Scientist: The target is an RNA polymerase sigma-70 factor from Bacteroidota, possibly just one domain of it: MYLSSEDHFKSFYIECFPSVRTYIWAKCGNAQLAEDLAQEAFIRLWDNKNKVEACKAKSFVFKVSNNLFLDYIRHTKVVQSYSLSEIKHQNDLDPQFILDLKEFQKKIDLILESMPEKAREVFLLNRMDKLTYNQIADVLGMSVKTVEKRMQKALEIFSKLKVNP

The starting minibinder is: PEDLPERILTKLIELFKTNPDEAAYYLVRFLTAMSIISGLSEEVEVFKEAVEEGKAEGMKEALKKLAAKFRESGDPIIAERLEEILREL

Here is the predicted structure of the unmutated complex.
Amino acid sequence: MYLSSEDHFKSFYIECFPSVRTYIWAKCGNAQLAEDLAQEAFIRLWDNKNKVEACKAKSFVFKVSNNLFLDYIRHTKVVQSYSLSEIKHQNDLDPQFILDLKEFQKKIDLILESMPEKAREVFLLNRMDKLTYNQIADVLGMSVKTVEKRMQKALEIFSKLKVNP
Amino acid sequence: PEDLPERILTKLIELFKTNPDEAAYYLVRFLTAMSIISGLSEEVEVFKEAVEEGKAEGMKEALKKLAAKFRESGDPIIAERLEEILREL
């Protein structure tokens, strides 16, 4: 079944849009960017509503939103700390603690920037998008074995830089 | 250059004793960032929702599950710190 009726699309949008927006917001810490990219992903779903089965619509919007986010990162060379952007005005109880949180996020961002792009893509789809390796393989059009190899590379890089225990 | 996650959690344990609402807010931020490494983003989202809704029992249950997951993944120090926070709730 497809989302070709406005009622079916509207129902899916209401149910799913907040999840996609929250997903992007959690990655970037920028509410306007999250809104814009989530909206664009749903516009693309609407433009493809006769080609995307309803049972695959959720995967479609998460895939598109993640691709749009990765394109944004590549163009800006910026991985923002989404968790720290909300702190700056209301909670100044321990400035050193805020700096520690920012340092932690920056260390993660630097490791992600140092990864080969293909390893980073699989890693983020698994860790941020909660996709299984099979789902990633389907979304990216590659074998599960290739996904496993790229994920192994990403985890190896985190291990070598001693961010994981 | 040492254990930043452990240092952050140790400070959070102390903050929970004096300002638990603020501490919960910062714990959500820390766990969200940590989820990139740990892969526990679904479990963190459950905790985040409980904090936002002010549901104390939901916070306890979600944090208990997170601690168990970190212990299973070979992060006993992180699990211990989360269990200490759980005792403050």

Colleague: All the structures and effects here come from prediction rather than measurement, and real binding may differ.

Scientist: What does A33Y do in the binder's second helix?

Colleague: It ranks about level with the start, which remains the parent sequence. Ala33 touches only the target's Phe104, while tyrosine also reaches Tyr82, Gln105 and Ile108. The binder's Ile8 loses target Phe97, however, and the wider reach brings no net gain.

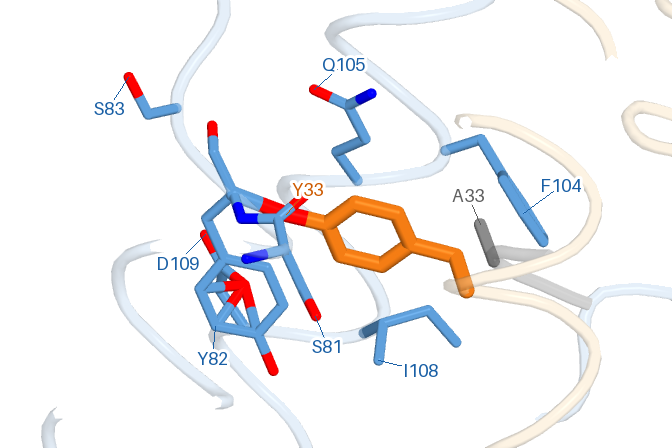
A33Y beside target Tyr82, Phe104, Gln105 and Ile108, with the old side chain gray, the new one orange and target residues blue. Throughout, dashed lines are the polar contacts of just the one model drawn; the text goes by what most predictions agree on, which may be fewer bonds.

Scientist: What about E22L, I37T and E45V together?

Colleague: That mutant ranks lower and has no reliable predicted placement. The binder's Ile37 lies against the target's Phe104, Ile108 and Phe158, a greasy patch that may suit a smaller, polar threonine poorly, though the other substitutions could contribute.

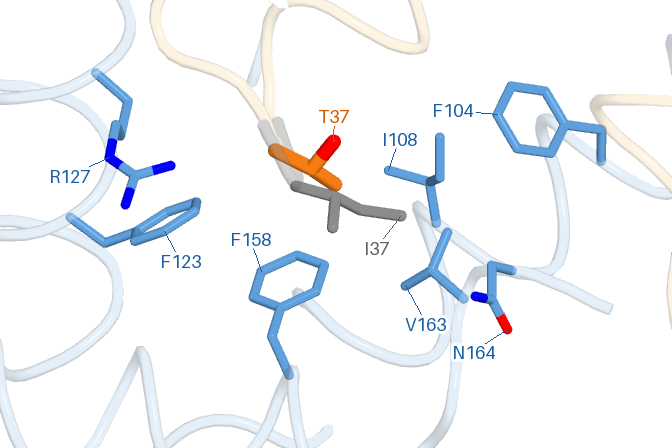
I37T with target Phe104, Ile108 and Phe158.

Scientist: And A33L?

Colleague: It is a better predicted binder and becomes the parent sequence. Leucine keeps alanine's contact with target Phe104 and adds Gln105 and Ile108. Since tyrosine reaches these too without benefit, a medium aliphatic side chain probably fits the space better.

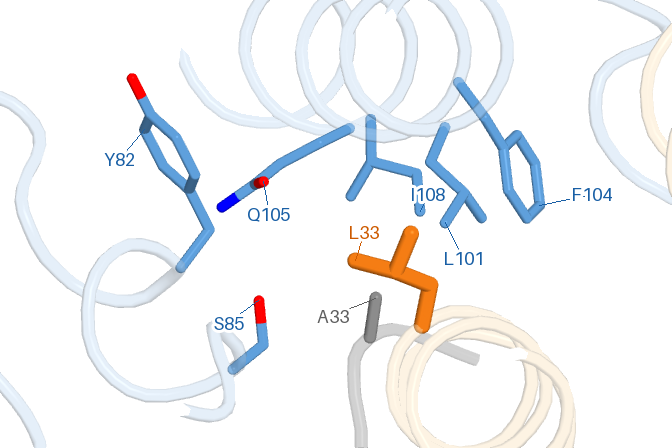
A33L with target Phe104, Gln105 and Ile108.

Scientist: How does Y25Q fare?

Colleague: It is predicted to be tolerated, but isn't kept. The binder's Tyr25 rests on His89 in a target loop, and glutamine finds no steady partner, so that ring contact seems dispensable.

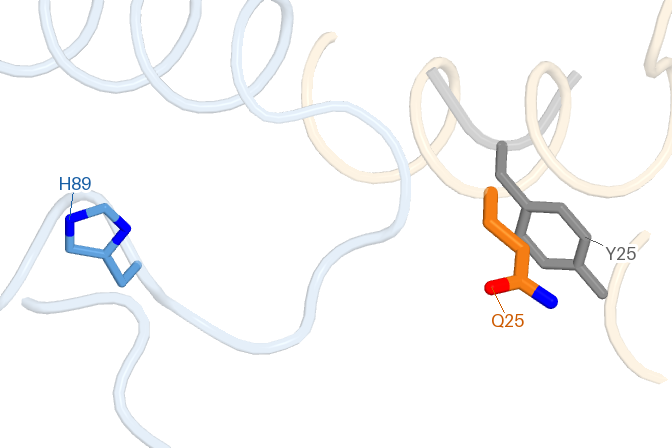
Y25Q near target His89.

Scientist: Suppose we combine E22D, R29K and F30Q.

Colleague: The ranking hardly moves, so the parent sequence stays. In the binder's second helix, Asp22 settles against target His89, position 29 trades Leu101 for Leu84, and Gln30 touches Phe104 as phenylalanine does. A ring at 30 appears optional here.

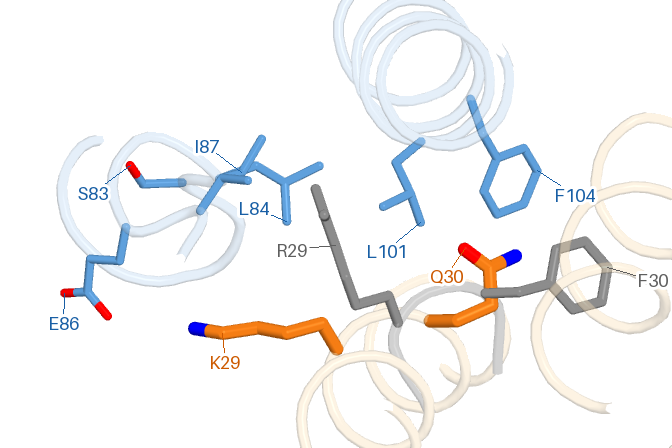
R29K and F30Q with target Leu84, Leu101 and Phe104.

Scientist: What does reversing a charge with E42K do?

Colleague: It ranks much the same and isn't adopted. Glu42, in the binder's third helix, has no steady partner, and lysine only grazes target Lys130. The binder shifts and its Asp75 pairs with target Lys162, without overall benefit.

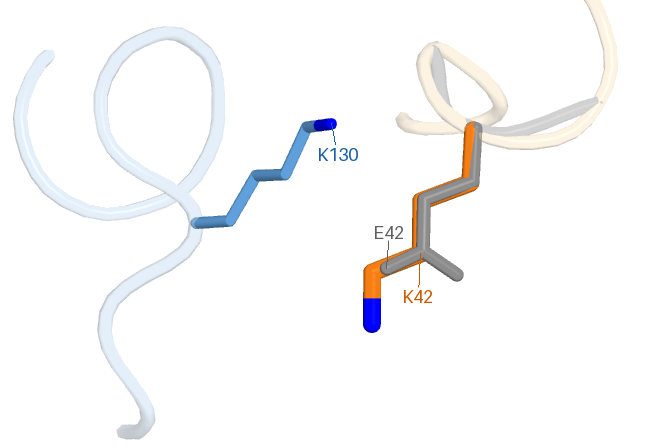
E42K near target Lys130, with the old binder laid onto the new pose.

Scientist: How about R29K, I36F, E45D and E49R?

Colleague: This mutant ranks higher, and all four are carried forward. Ile36 meets target Phe123 and hydrogen-bonds to Arg127 through the backbone. With the binder repositioned, phenylalanine keeps both and adds Ile108, Leu112, Met128 and Phe158. The binder's Asp45 gains a salt bridge to target Lys130, while its Lys29 only brushes the target and Arg49 has no steady contact. Filling the hydrophobic pocket is a plausible cause, but isn't isolated.

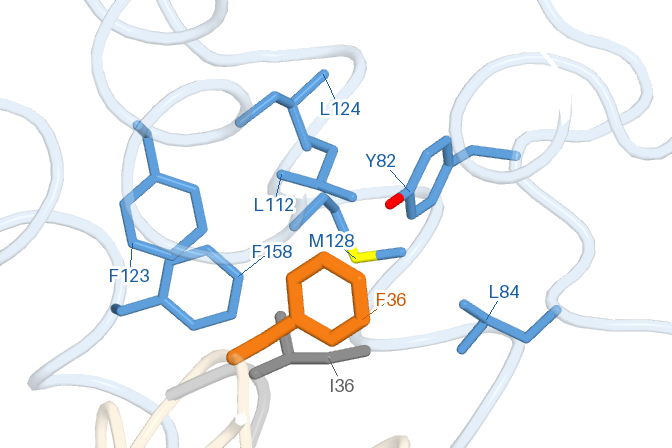
I36F with target Leu112, Phe123, Met128 and Phe158.

Scientist: What happens with D3S, E22V and E42K?

Colleague: The combination is predicted to be advantageous and becomes the parent sequence. The contacts hardly explain it: the binder's Ser3 has no steady partner, Val22 skims target Leu93 instead of Gln90 and Asn91, and Lys42 only grazes target Lys130. Shedding acidic residues might help near the target's acidic stretch, although E42K alone was neutral.

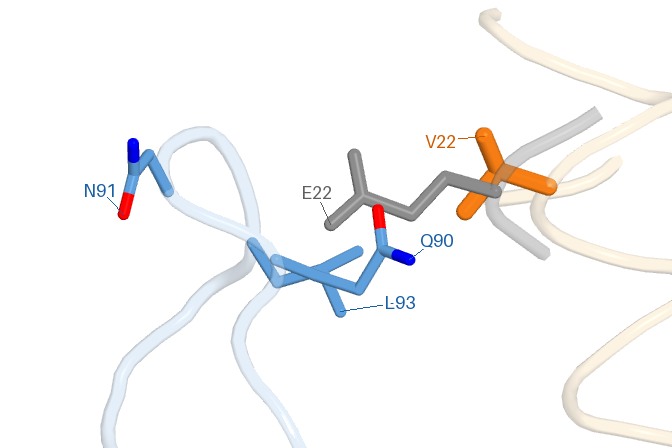
E22V with target Gln90, Asn91 and Leu93.

Scientist: And L4N, F30M and F36W?

Colleague: They give a far poorer predicted binder. In the first helix, Asn4 hydrogen-bonds to target Asp100 and Glu103 but gives up leucine's packing on Phe104 and Lys107. The binder's Met30 still touches Phe104. Trp36 gains target Leu124 but loses Ile108 and Phe158, perhaps because it is too bulky to sit as phenylalanine does.

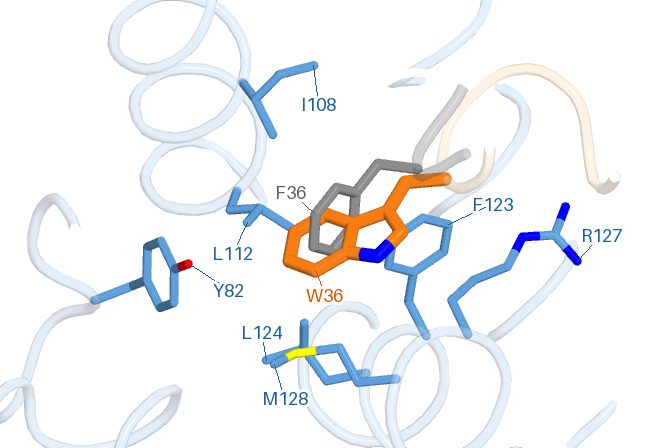
F36W with target Ile108, Leu112, Phe123 and Leu124.

Scientist: What do P1S, Y25Q and S41G give?

Colleague: A mutant that ranks higher, making it the new parent sequence. The binder's Ser1 has no steady contact, Gln25 brushes target Ile87 and His89, and Gly41 loses serine's hydrogen bond to the backbone of target Arg127. Those contacts don't account for the gain, and Y25Q alone was neutral.

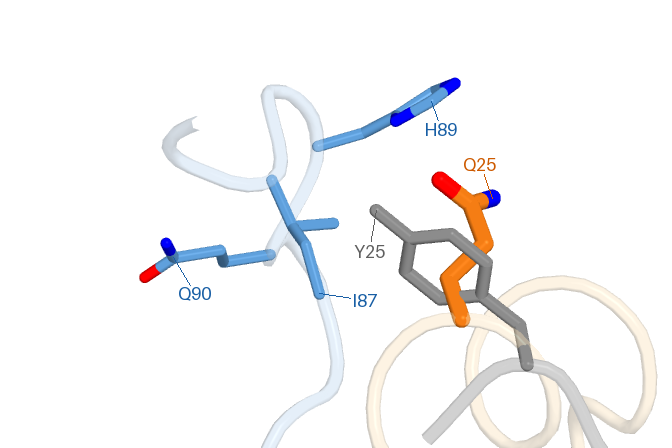
Y25Q with target Ile87, His89 and Gln90.

Scientist: How do V22A, S35E and K48H compare?

Colleague: They rank lower. Ala22 touches target His89 in place of valine's Leu93, and the binder's His48, like the lysine, has no steady partner. Glu35 adds a salt bridge to target Lys130, while the binder's Lys42 loses contact there. An extra charge pair doesn't guarantee an improvement.

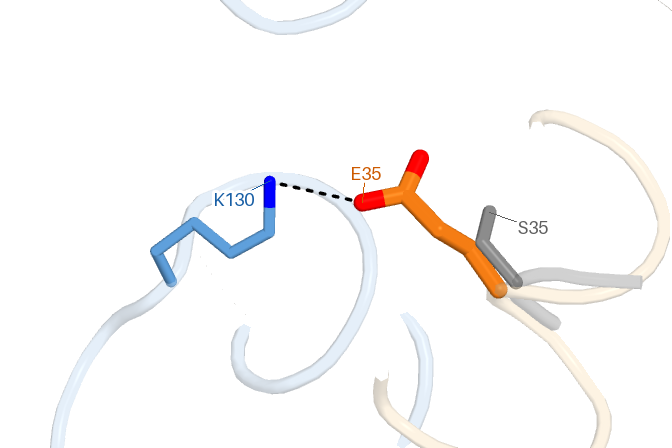
S35E near target Lys130.

Scientist: What about K11A in the first helix?

Colleague: It is predicted to be tolerated, with the parent sequence retained. Alanine still touches target Phe97 but loses lysine's salt bridge to Asp100. That bridge may be redundant because the binder's Arg7 also pairs with Asp100.

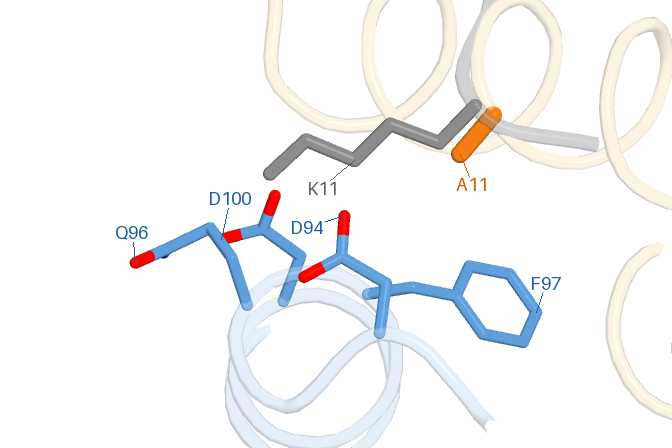
K11A with target Phe97 and Asp100.

Scientist: And L4N with L12K and L33Q?

Colleague: These are predicted to be severely damaging, and the model can't place the binder with confidence. In the parent sequence, Leu4 and Leu33 lie on target Phe104, and Leu12 on Phe97. Making them all polar probably removes much of the hydrophobic surface holding the helices together.

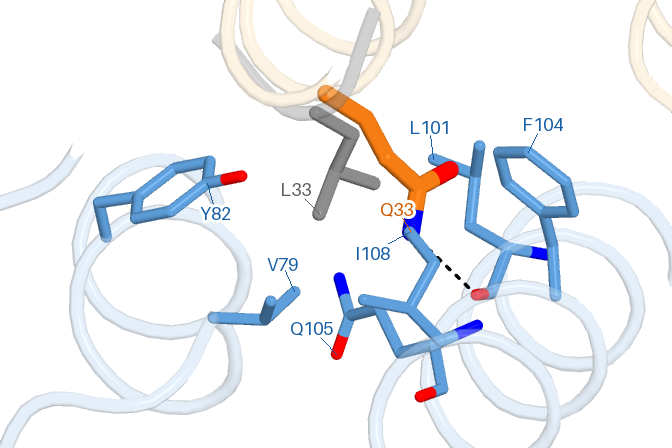
L33Q with target Phe104, Gln105 and Ile108.

Scientist: What comes of R7V, Y26W, V28E and L33F?

Colleague: That mutant ranks far lower. Val7 loses arginine's salt bridge to target Asp100, and the binder's Glu28 has no steady target contact. Trp26 and Phe33 both touch more of the target, including Leu84, yet the binder's Phe36 loses target Phe158 and its Ile37 loses Leu161. The larger rings may disturb packing further along, though no single substitution can be blamed.

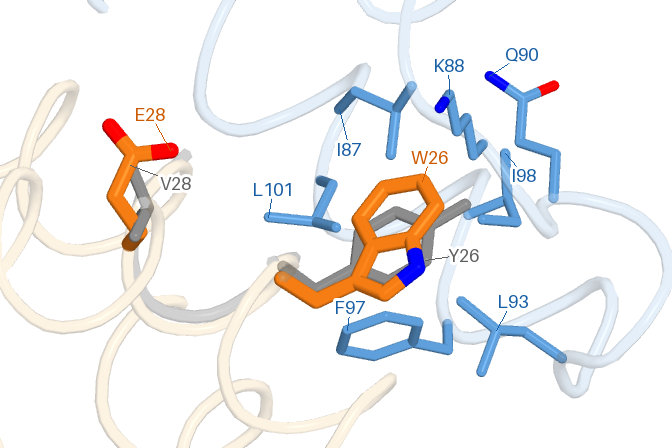
Y26W and V28E with target Ile87, Leu93, Phe97 and Leu101.

Scientist: How about I8Y, I37N and K42E?

Colleague: The result is a much poorer predicted binder. Tyr8 gains target Phe97 but loses Phe104. Asn37 makes a backbone hydrogen bond to target Arg127 but gives up isoleucine's Phe104 and Leu161, and the binder's Glu42 leaves target Lys130. As in the mutant with Thr37, a polar residue in this hydrophobic patch is a suspect.

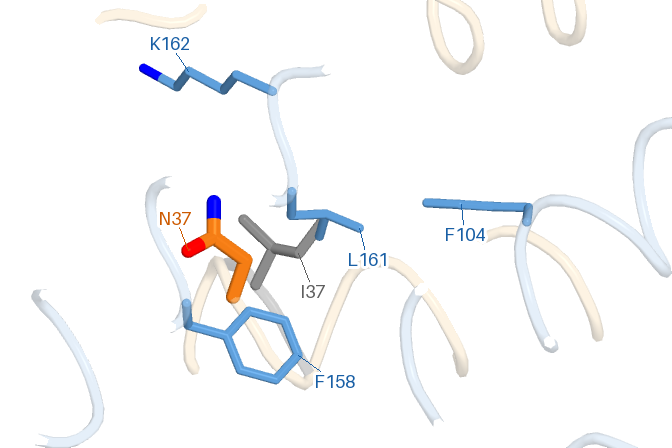
I37N with target Phe104, Phe158 and Leu161.

Scientist: What is the effect of K29R, F36A and D75S?

Colleague: They are predicted to be damaging. Of the pocket residues that the binder's Phe36 touches, alanine keeps only target Phe123, and the bond to Arg127 goes too. Arg29 loses target Leu84, and Ser75 loses the salt bridge to target Lys162. The emptied pocket seems the likeliest cost.

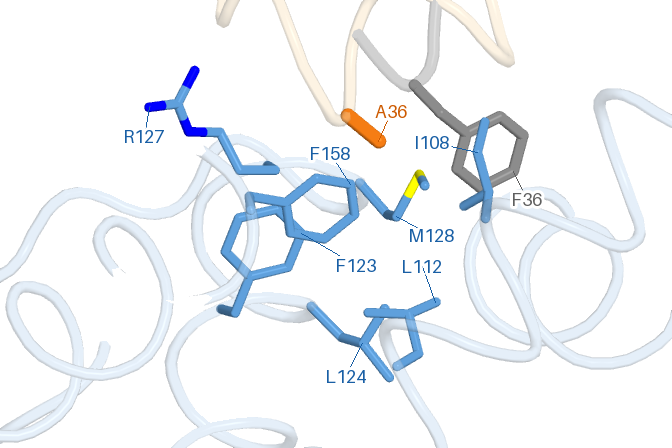
F36A with target Ile108, Leu112, Phe123, Met128 and Phe158.

Scientist: And going back to starting residues with Q25Y, L33A and F36I?

Colleague: It ranks lower. Tyr25 picks up target Lys88, but Ala33 loses target Gln105 and Ile108, and Ile36 falls short of Ile108, Leu112 and Phe158. That agrees with leucine's earlier benefit at 33 and suggests phenylalanine matters at 36.

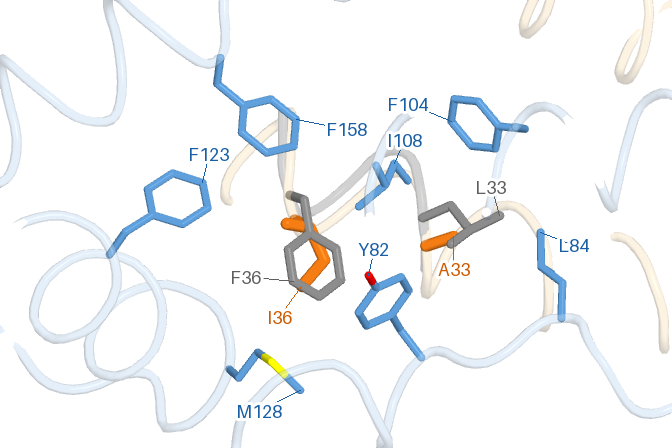
F36I and L33A with target Phe104, Ile108, Phe123 and Phe158.

Scientist: What about I8V, K11T and L33N?

Colleague: The trio is predicted to be very damaging. Val8 swaps target Phe104 for Phe97, the binder's Leu4 also loses Phe104, and Thr11 drops the bridge to target Asp100, which K11A showed to be expendable. Asn33 touches the same residues as leucine, but burying a polar amide against target Phe104 and Ile108 is probably costly.

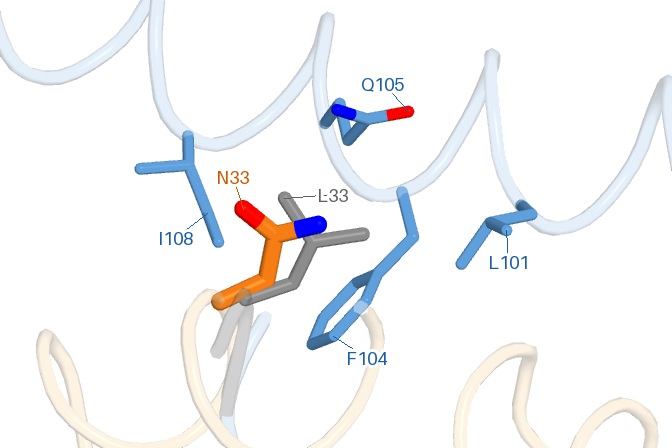
L33N with target Phe104, Gln105 and Ile108.

Scientist: Which design comes out best overall?

Colleague: The one carrying P1S, D3S, E22V, Y25Q, R29K, A33L, I36F, S41G, E42K, E45D and E49R. It ranks far higher than the start, and its interface is confidently predicted: SESLPERILTKLIELFKTNPDVAAQYLVKFLTLMSFISGLGKEVDVFKRAVEEGKAEGMKEALKKLAAKFRESGDPIIAERLEEILREL

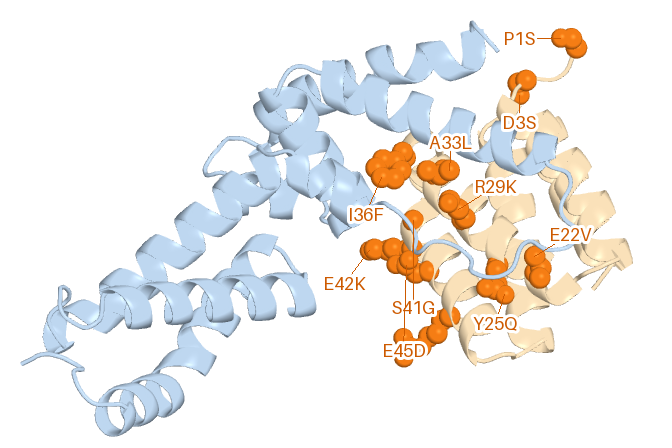
The whole final complex, with the target pale blue, the binder pale orange and side chains that differ from the start as orange spheres.

Scientist: So what does this target want from a binder?

Colleague: The predictions favor well-fitted hydrophobic side chains on the binder's first two helices. Leu4, Ile8, Leu12 and Tyr26 cover the target's face around Phe97, Leu101 and Phe104. Position 33 favors leucine against target Phe104 and Ile108, the only gain traced to a single substitution. Position 36 favors phenylalanine in the target pocket lined by Leu112, Phe123, Met128 and Phe158, and position 37 favors keeping isoleucine beside it.

Around the edge, the binder's Arg7, Asp45 and Asp75 pair with target Asp100, Lys130 and Lys162, though their individual worth is untested. Binder positions 11 and 25 accept change, as 42 does alone.

The predictions argue against polar residues at binder positions 4, 12, 33 and 37, smaller residues or tryptophan at 36, and extra bulk added merely to touch more of the target. Most of those warnings come from combined substitutions, so they are less certain for any one position.